# Binding the basic loop of a MoaD/ThiS family protein

The most distinctive feature of this site was a lysine in the middle of a basic loop, with another lysine and an arginine directly after it and acidic residues within reach. A binder here had to satisfy opposite charges a short distance apart. The target was a MoaD/ThiS family protein from Methanomicrobiaceae, and the binder was an antibody Fv. Every structure and every verdict on binding in this section was computed by a model; nothing was measured.

Target sequence: MVSIEITVFARFKETFGGLRKLEISEDKCRDFSVKDALLKLCSETEGGYEVLFDSDEEILDSVLLMHNKKRISAGDADDIIIQDGDGIVLYPPVSGG

Starting design: VH: EVQLLQSGAELVRPGALVKLSCKASGFDFTNLDIHWVKQRPEQGLEWFGWIIPEIGAAIYDPKFQGKASITADTSSNTAYLQLSSLTSEDTAVYYCAGDLFDDTEIDYWGQGTSVTVSS VL: DVLMTQTPLSLPVSLGDQASISCRSSQSLLQYDGNNYLEWYLQKPGQSPKLLIYKASNRFSGVPDRFSGSGSGTDFTLKISRVEAEDLGVYYCFQNRTNRLTFGGGTKLEIK

Computed backbone of the complex, before any changes:
């Protein structure tokens, strides 16, 4: 069993709450990406999909991501395979630097 | 280069609250992720949380939730650690430490702040 | 949480000796990108910790080449080829692969 945590900040808390824990069976996580984790989160959360994704299943520009303290792009999210104990952070863009 | 300067030693009573500071200089604070590390007398190092100053978002080891509150003020380039309901278990040196945004290694350390909780 | 176990707890050496410190993690520190997310720190008496090695084997800037890190997965080693007096202190391994970062218990390097 692989366990990951998704920490959600700012306006995304209204949809997802603050901290979400996802459990994935080991036989299913061999190719389970960060993007797959977000899709799973959305499947478990009413209204979640429209908050994170557009109609083409692309992560919205309004969604910023970290994986284990590294900021990642939407493209990276599909290529990064999750492992047990991983953390994902979701937050919106902030104004200014 | 980045320097992290921490506030001075604290002598406090059990049950009190203390707020420690960690001021960054030499770099834009929003380009650092700030970690907090505890070291009890003659004991090892214990990481207990970090903050993303750009968004004010803190992530904690569960053992420290409710005990520690990590915040940041980007206008003053300062991170804060607030410790509540102090007991003798909280007597320690507290380090702030930083990595550059998107790095994984922690390569900048403050000098540490000694907190002593006396009965 | 990832448990990090260091051995030995204390390592007495003579100046000029080779020293070897072991670190074992309860989970693999090898990430999908091929890197092992294991760091080594030295804390000299009365000082803050100082980064020596990152990603298991890369020396941090300014660290003498007598320090070397090796290992992969769950087993890692820090070696000092010729111990000098300035190397005295406590060595910590540290993992940063997971969401909750953990230090080893430390190894005290003592002269003599």
């Amino acid at each position: 069993m692989v366990s990951i945590e998704i920490t959600v900040f700012a306006r995304f808390k209204e949809t997802f709450g603050g901290l979400r824990k996802l459990e994935i069976s080991e036989d299913k996580c061999r190719d389970f990406s960060v993007k797959d984790a977000l899709l799973k989160l959305c499947s478990e959360t009413e209204g979640g999909y429209e908050v994170l994704f557009d109609s083409d299943e692309e992560i919205l520009d309004s969604v910023l991501l970290m994986h284990n303290k590294k900021r990642i792009s939407a493209g990276d999210a599909d290529d990064i395979i999750i492992q047990d104990g991983d953390g994902i952070v979701l937050y919106p863009p902030v104004s200014g630097g | 280069e980045v320097q992290l300067l921490q506030s001075g030693a604290e002598l406090v009573r059990p049950g009190a609250l203390v707020k420690l500071s960690c001021k960054a200089s030499g770099f834009d604070f929003t380009n650092l992720d700030i970690h907090w590390v505890k070291q009890r007398p003659e004991q090892g190092l214990e990481w207990f949380g970090w903050i993303i100053p750009e968004i004010g978002a803190a992530i904690y080891d569960p053992k420290f939730q409710g005990k520690a509150s990590i915040t940041a003020d980007t206008s003053s380039n300062t991170a804060y650690l607030q410790l509540s309901s102090l007991t003798s278990e909280d007597t320690a040196v507290y380090y702030c430490a930083g990595d550059l945004f998107d790095d994984t290694e922690i390569d900048y350390w403050g000098q540490g702040t000694s907190v002593t909780v006396s009965s | 949480d990832v448990l990090m176990t260091q051995t030995p707890l204390s390592l007495p050496v003579s100046l000029g000796d080779q020293a070897s410190i072991s670190c074992r993690s309860s989970q693999s520190l090898l990430q999908y990108d091929g890197n092992n997310y294991l760091e080594w720190y030295l804390q000299k008496p009365g000082q803050s910790p100082k980064l020596l090695i990152y990603k298991a084997s890369n020396r941090f800037s300014g660290v003498p080449d007598r320090f070397s890190g090796s290992g992969s997965g769950t087993d890692f080693t820090l070696k000092i080829s010729r111990v000098e007096a300035e190397d005295l202190g406590v060595y910590y391994c540290f993992q940063n692969r997971t969401n909750r970062l953990t230090f080893g218990g430390g190894t005290k390097l003592e002269i003599k």

Numbering runs sequentially along each chain as shown. The central lysine is the target's K69, followed by K70 and R71. In the starting design, heavy-chain H35 and W50 and light-chain L101 packed against K69. Heavy-chain I52 and I55 covered the greasier M66, Y91 and V94, while light-chain R97 and R100 paired with the acids D86 and E5. Each round below tried swaps on the current lead, the best design so far.

## Round 1: heavy-chain D103G and D107Q, light-chain F60A and R100I

Heavy-chain D103 and D107, both in CDR-H3, and light-chain F60, by CDR-L2, had no steady contact with the target. Light-chain R100, in CDR-L3, formed a salt bridge with the target's E5. As for these four swaps together, the binder was predicted to end up binding worse, and the starting design remained the lead. I100 made no steady contact. An uncharged side chain cannot pair with E5, which may have contributed, though the round does not separate the swaps.

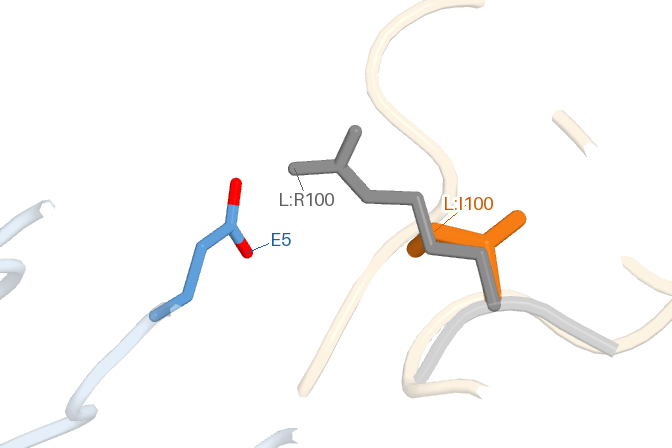
Close-up of light-chain R100I, with the old side chain in gray, the new one in orange and the target's E5 in blue. Throughout, dashed lines are the polar contacts of just the one model drawn; only those that persist from model to model count as bonds in the text.

## Round 2: heavy-chain D33G and light-chain Y37T

Heavy-chain D33 (CDR-H1) sat at the edge of contact with the target's K69, and light-chain Y37 (CDR-L1) had a similarly marginal touch on K70. Under the D33G and Y37T variant, interaction with the target was predicted to be strongly disfavoured, so the lead stood. The model could not place this complex with confidence, which leaves no new contacts to read. Both swaps removed side-chain bulk beside the lysines, a possible reason for the loss.

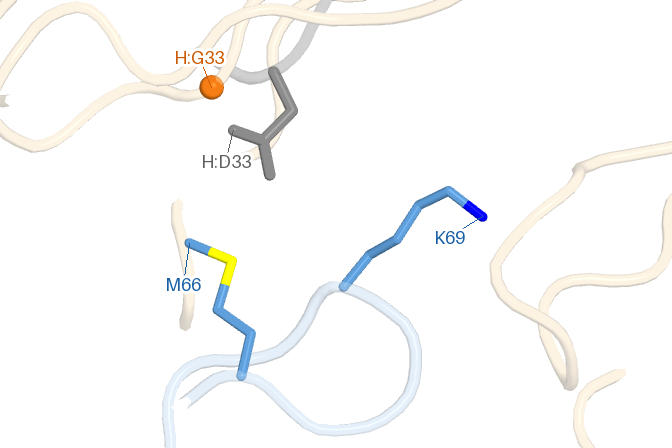
Close-up of heavy-chain D33G, with the target's M66 and K69.

## Round 3: heavy-chain F101Y, light-chain Y32L, R97T and T98S

Heavy-chain F101 (CDR-H3) packed on the target's R71. Light-chain Y32 (CDR-L1) packed on I80 and used its backbone to hydrogen-bond Q83. In CDR-L3, light-chain R97 bridged to D86, hydrogen-bonded the backbone of D84, packed on Q83 and reached N68 through its own backbone; T98 packed on G85. Modelled binding strength for the combined variant seemed far lower than for the current lead, which was kept. Again the pose was too uncertain to interpret. Threonine's lack of a positive charge to offer D86 is one plausible factor among four swaps.

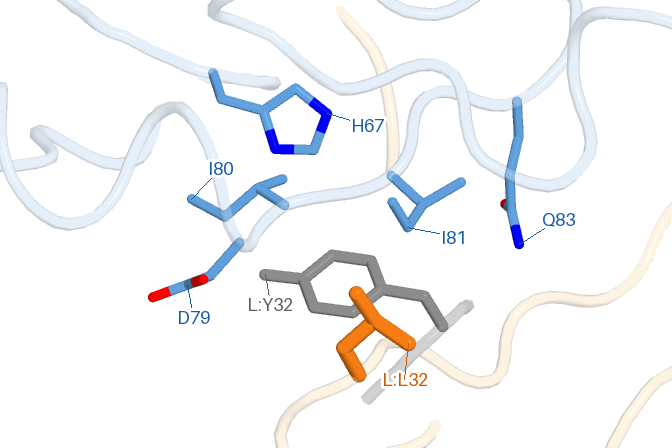
Close-up of light-chain Y32L, with the target's H67, D79, I80, I81 and Q83.

## Round 4: light-chain R97L

This round changed light-chain R97 alone, the residue that joined D86, the backbone of D84, Q83 and N68. Were the binder to take on R97L, the predicted result would be a large loss of binding, and the lead did not change. No reliable pose emerged. With a single swap, the loss can be assigned to this position: leucine has neither the charge to pair with D86 nor a polar group for D84, the likely reason it failed.

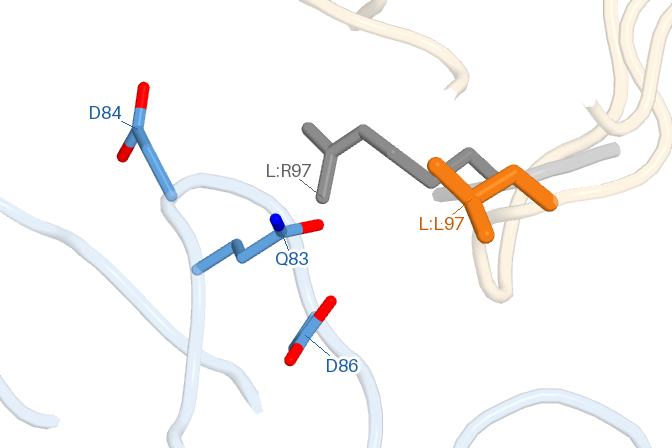
Close-up of light-chain R97L, with the target's Q83, D84 and D86.

## Round 5: heavy-chain T104I and light-chain T98I

Heavy-chain T104 (CDR-H3) packed on the target's K70, and light-chain T98 packed on G85. Per the model, the paired swaps probably left affinity for the target about where it was, and the current lead was retained. Both isoleucines kept their predecessors' packing. Heavy-chain E54 gained a salt bridge with R71, while light-chain N99 lost its hydrogen bonds to E5 and G85. The preserved packing probably explains the small effect, with gains and losses elsewhere roughly cancelling.

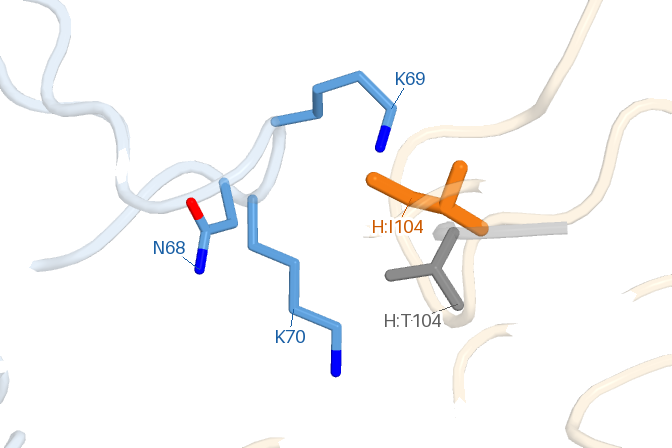
Close-up of heavy-chain T104I, with the target's N68, K69 and K70.

## Round 6: light-chain L30K

Light-chain L30 (CDR-L1) met the target's Q83 through a backbone hydrogen bond. With L30K, the binder was predicted to hold the target just as firmly, and the lead was not replaced. K30 made the same backbone bond, and heavy-chain E54 again paired with R71. Because the contact at this position came from the backbone, the identity of the side chain probably mattered little.

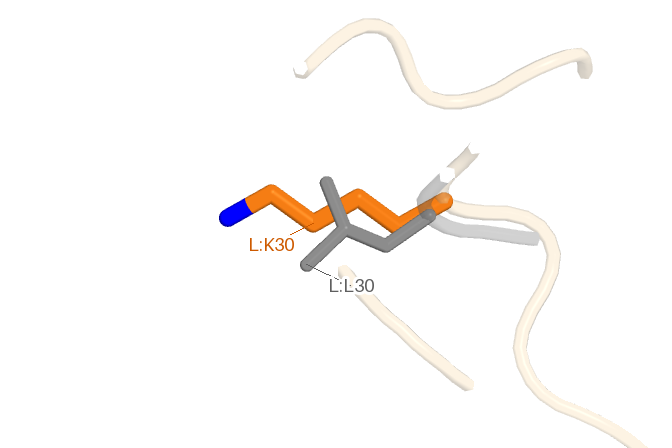
Close-up of light-chain L30K, where no target residue is close enough to be drawn.

## Round 7: heavy-chain I55F, D102E and D103N, light-chain T98I

Heavy-chain I55 (CDR-H2) packed on the target's Y91 and V94. Heavy-chain D102 only grazed K70 and R71, D103 touched nothing steadily, and light-chain T98 lay against G85. As for this set of swaps, the binder was predicted to end up binding worse, and the lead carried on unchanged. F55 actually spread further, onto L64 as well as Y91 and V94, with a backbone hydrogen bond to Y91. E102 lost its predecessor's slight touch, and N99 again lost its bonds to E5 and G85. The wider contact at F55 does not explain the decline, and the swaps cannot be told apart.

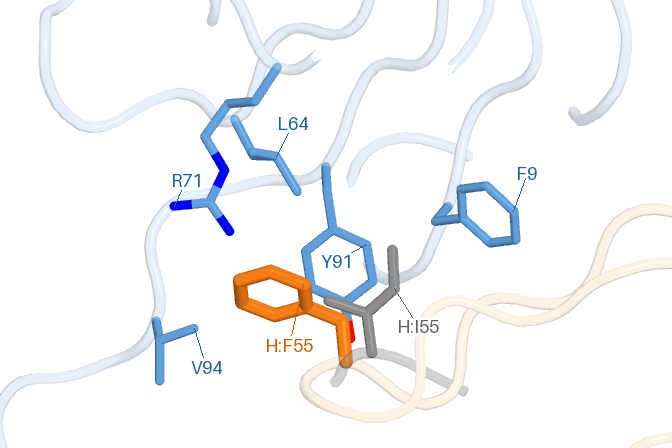
Close-up of heavy-chain I55F, with the target's F9, L64, R71, Y91 and V94.

## Round 8: heavy-chain D103E

Heavy-chain D103 was tested alone, from a position without steady target contact. Under the D103E variant, interaction with the target was predicted to be essentially unaffected, and the lead stayed put. E103 also made no steady contact, although heavy-chain E54 and D102 both gained salt bridges with R71. The swap kept the negative charge at a position away from the target, which probably accounts for the small effect.

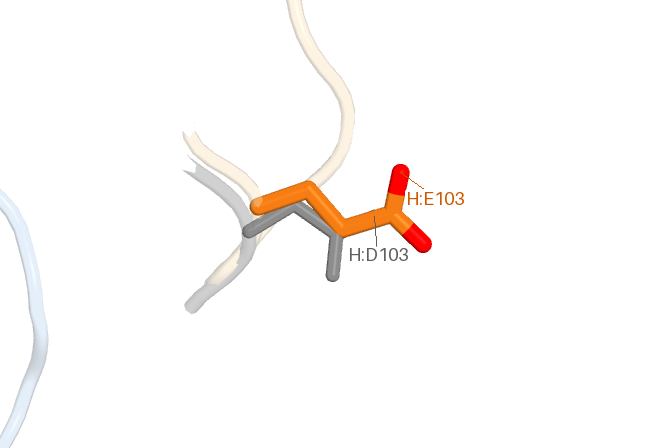
Close-up of heavy-chain D103E, where no target residue is close enough to be drawn.

## Round 9: heavy-chain I55L and F101D, light-chain N96L and T98S

Heavy-chain I55 covered the target's Y91 and V94, and F101 packed on R71. Light-chain N96 (CDR-L3) brushed K69, and T98 packed on G85. Binding strength for this variant seemed, by prediction, lower than for the current lead, which was kept. L55 reached L64 and Y91 but not V94; D101 and L96 held nothing steadily, and S98 only skimmed N68 and G85. Aspartate's smaller, non-aromatic side chain gave up the packing on R71, a possible contributor that this mixed round cannot isolate.

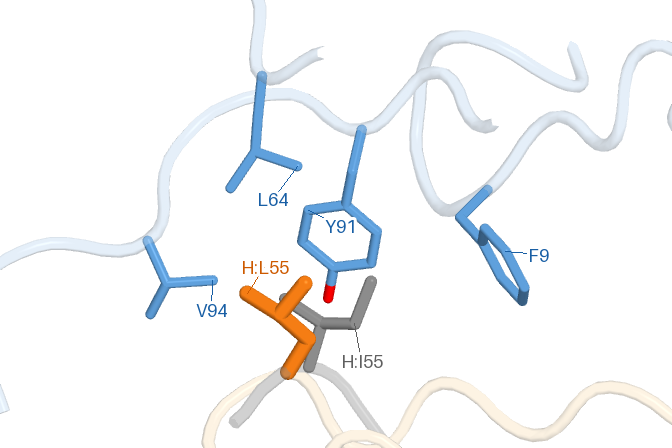
Close-up of heavy-chain I55L, with the target's F9, L64, Y91 and V94.

## Round 10: heavy-chain D33N

Heavy-chain D33 returned, this time alone, from its marginal position beside the target's K69. Were the binder to take on D33N, the predicted result would be an improvement in binding, and this variant became the current lead. N33 touched K69 as lightly as before. Elsewhere, light-chain N96 gained a hydrogen bond to K69 while heavy-chain H35 lost its packing there. The new bond may have helped, but the contacts at N33 itself do not account for the gain.

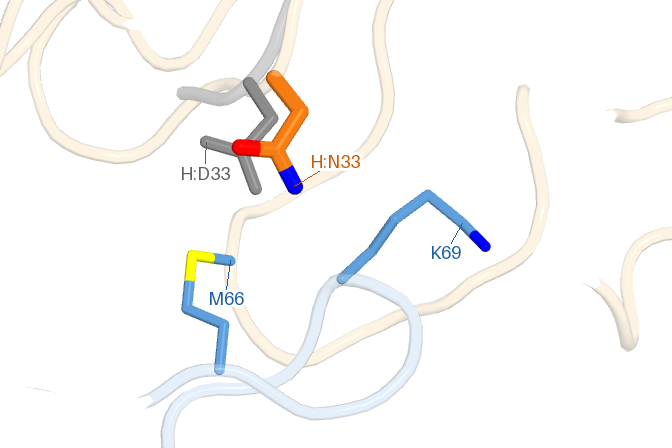
Close-up of heavy-chain D33N, with the target's M66 and K69.

## Round 11: heavy-chain I52V and A57N, light-chain R97Y and L101D

Heavy-chain I52 packed on the target's M66 and A57 on F9, both from CDR-H2. Light-chain R97 bridged to D86 and bonded the backbone of D84, and L101 (CDR-L3) packed on K69. Per the model, the four swaps together probably lowered affinity for the target severely, so the D33N design remained the lead. V52 and N57 kept their packing, and D101 formed a salt bridge with K69. Y97 hydrogen-bonded Q83 and D86, but an uncharged tyrosine could not replace the salt bridge, a likely part of the loss.

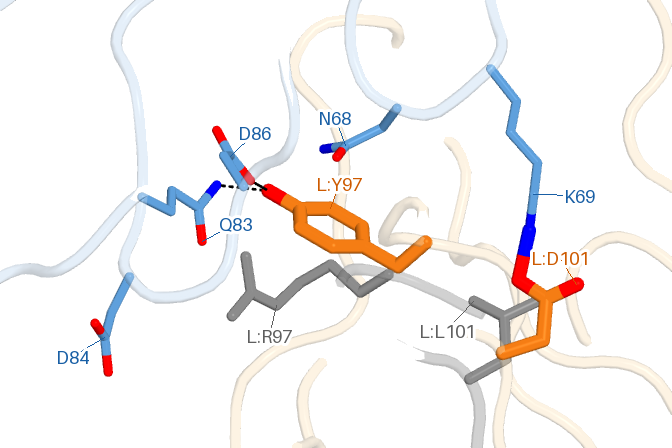
Close-up of light-chain R97Y and L101D, with the target's N68, K69, Q83, D84 and D86.

## Round 12: heavy-chain I52L, F101M and D102S, light-chain N99D

Heavy-chain I52 packed on the target's M66, F101 on M66 and R71, and D102 lay at the edge of K70 and R71. Light-chain N99 (CDR-L3) hydrogen-bonded E5 and G85 and packed on G87. With these swaps, the binder was predicted to hold the target less firmly, and the lead was unchanged. L52 added Y91, M101 kept M66, and S102 barely met K70. D99 bonded the backbone of K69 but no longer E5; two negative charges would be expected to repel, though the swaps came together.

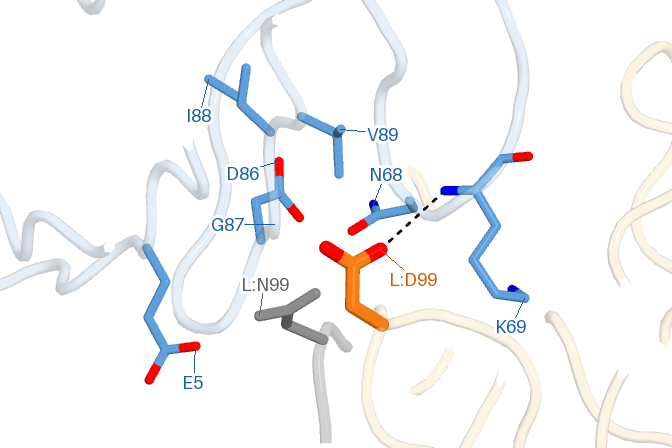
Close-up of light-chain N99D, with the target's E5, N68, K69, D86, G87, I88 and V89.

## Round 13: heavy-chain A57G and light-chain F60A

Heavy-chain A57 packed on the target's F9, and light-chain F60 had no steady contact. As for this pair, the binder was predicted to end up binding better, and both swaps were carried forward in the new lead. G57 made only a faint touch on F9, A60 touched nothing steadily, and heavy-chain T104 regained packing on K70. The contacts give no clear reason for the gain, nor do they show which swap mattered.

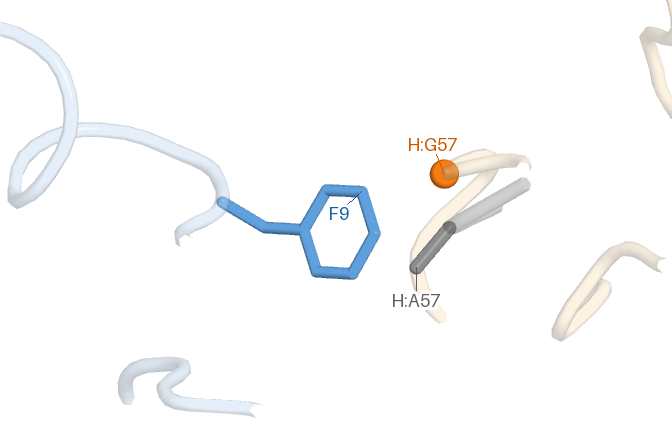
Close-up of heavy-chain A57G, with the target's F9.

## Round 14: heavy-chain I59L and F101L, light-chain D33Y and R97G

Heavy-chain I59 (CDR-H2) packed on the target's T7, and F101 on M66 and R71. Light-chain D33 (CDR-L1) formed a salt bridge with K70, and R97 held D86, D84, Q83 and N68. Under this variant, interaction with the target was predicted to be strongly disfavoured, and the lead held its place. L59 added F9, and L101 kept only a backbone bond to R71. Y33 bonded D79 instead of K70, and G97 kept only its backbone bond to N68. The loss of two charge pairs is the likeliest common thread.

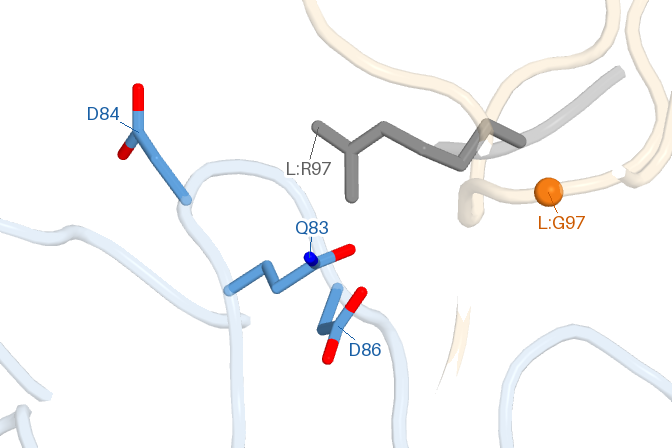
Close-up of light-chain R97G, with the target's Q83, D84 and D86.

## Round 15: heavy-chain D99E and D103G, light-chain Q31D and R100I

Heavy-chain D99 (CDR-H3) skimmed the target's K69, and D103 was out of contact. Light-chain Q31 (CDR-L1) hydrogen-bonded N68, and R100 paired with E5. Binding strength for this variant seemed, by prediction, far lower than for the current lead, which therefore stayed. E99 behaved like its predecessor, G103 remained out of contact, D31 merely brushed Q83, and I100 held nothing. Losing the charge pair with E5 may again have contributed.

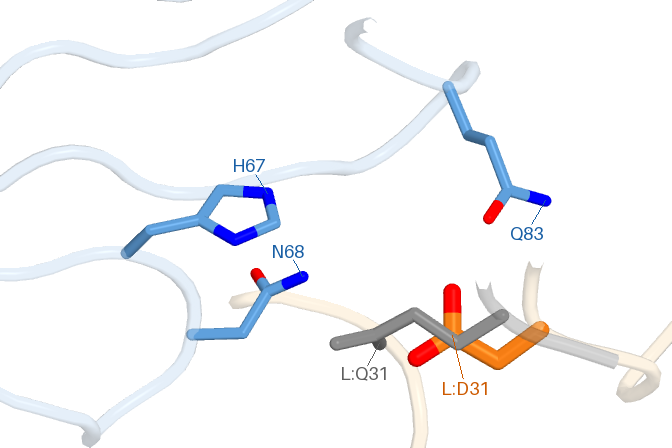
Close-up of light-chain Q31D, with the target's H67, N68 and Q83.

## Round 16: heavy-chain D28P, N31K and P53V, light-chain Q31D

Heavy-chain D28 and P53 made no steady contact, while heavy-chain N31 (CDR-H1) lightly touched the target's R71. Light-chain Q31 hydrogen-bonded N68. Were the binder to take on these four swaps, the predicted result would be an improvement in binding, and all four entered the new lead. The three heavy-chain replacements had no steady contact. Light-chain D31 kept the bond to N68 and added a salt bridge with K70, despite sitting near the like-charged D86. That attraction to K70 is a plausible source of the gain, not an isolated one.

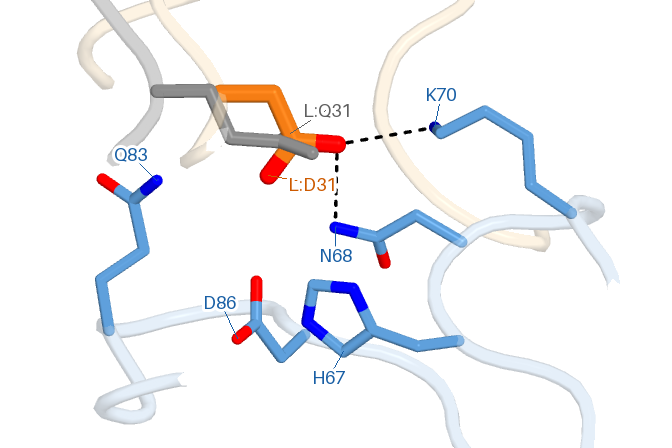
Close-up of light-chain Q31D, with the target's H67, N68, K70, Q83 and D86.

## Round 17: heavy-chain A58W and T104Y, light-chain D31W and N96W

Heavy-chain A58 (CDR-H2) barely met the target's F9, and T104 packed on K70. Light-chain D31 bonded N68 and bridged to K70, and N96 hydrogen-bonded K69 through both backbone and side chain. Per the model, these swaps probably lowered affinity for the target drastically, and the lead from round 16 was kept. The complex could not be placed reliably. Four bulky aromatic side chains at once may simply not have fitted.

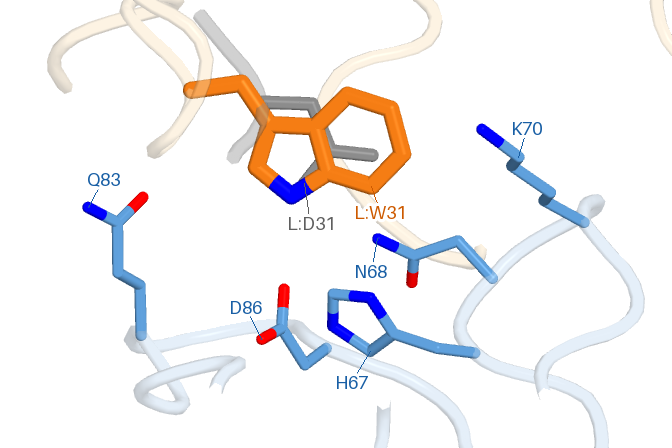
Close-up of light-chain D31W, with the target's H67, N68, K70, Q83 and D86.

## The final design

The lead from round 16 was the overall best, with predicted binding far stronger than that of the starting design and a confidently modelled interface. It carried heavy-chain D28P, N31K, D33N, P53V and A57G, and light-chain Q31D and F60A.

Final design: VH: EVQLLQSGAELVRPGALVKLSCKASGFPFTKLNIHWVKQRPEQGLEWFGWIIVEIGGAIYDPKFQGKASITADTSSNTAYLQLSSLTSEDTAVYYCAGDLFDDTEIDYWGQGTSVTVSS VL: DVLMTQTPLSLPVSLGDQASISCRSSQSLLDYDGNNYLEWYLQKPGQSPKLLIYKASNRASGVPDRFSGSGSGTDFTLKISRVEAEDLGVYYCFQNRTNRLTFGGGTKLEIK

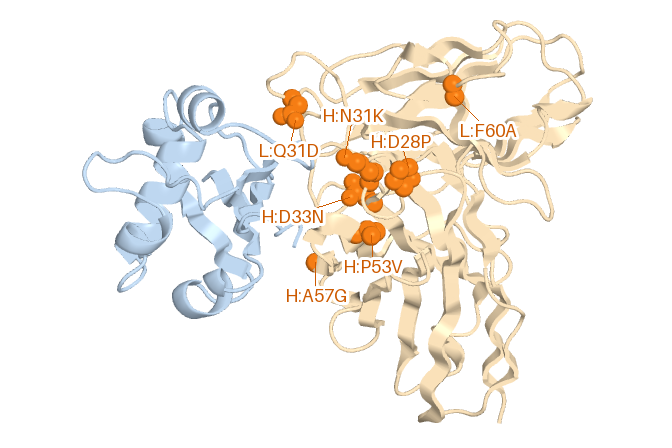
The whole final complex, with the target in pale blue, the binder in pale orange and the side chains that differ from the start as orange spheres.

## What this target wants from a binder

The predictions most clearly favored a light-chain arginine at position 97, set among the target's Q83, D84 and D86. Leucine alone there brought a large predicted loss, and threonine, tyrosine and glycine all appeared in heavily losing combinations. Arginine at light-chain 100, facing E5, also looked worth keeping, although its isoleucine swap was only ever tested in company.

Around K69, K70 and R71, the predictions favored acidic or polar partners alongside packing. Light-chain D31 could bridge to K70, but the same swap also appeared in a losing set, so its value remains tentative. Light-chain N96 is best left as a small polar residue near K69, since leucine and tryptophan came only with losses. Heavy-chain F101 suited R71, and every replacement tried there accompanied a decline, never in isolation. At heavy-chain 33, asparagine was predicted to improve on aspartate by itself, whereas glycine came with a large loss in a pair.

On the hydrophobic side, heavy-chain I52 and I55 are sensible to keep against M66 and Y91. Larger contact at position 55 did not bring better predicted binding. Glycine at heavy-chain 57 was acceptable beside F9, but its benefit was never separated from that of light-chain F60A.

Light-chain L30 and heavy-chain D103 tolerated their single swaps, to lysine and glutamate, with little predicted change. What the predictions advise against is removing the arginine that faces D86, placing an acid at light-chain 99 near E5, or crowding the site with several large aromatics at once. The last two cautions rest on combined swaps and deserve testing one at a time.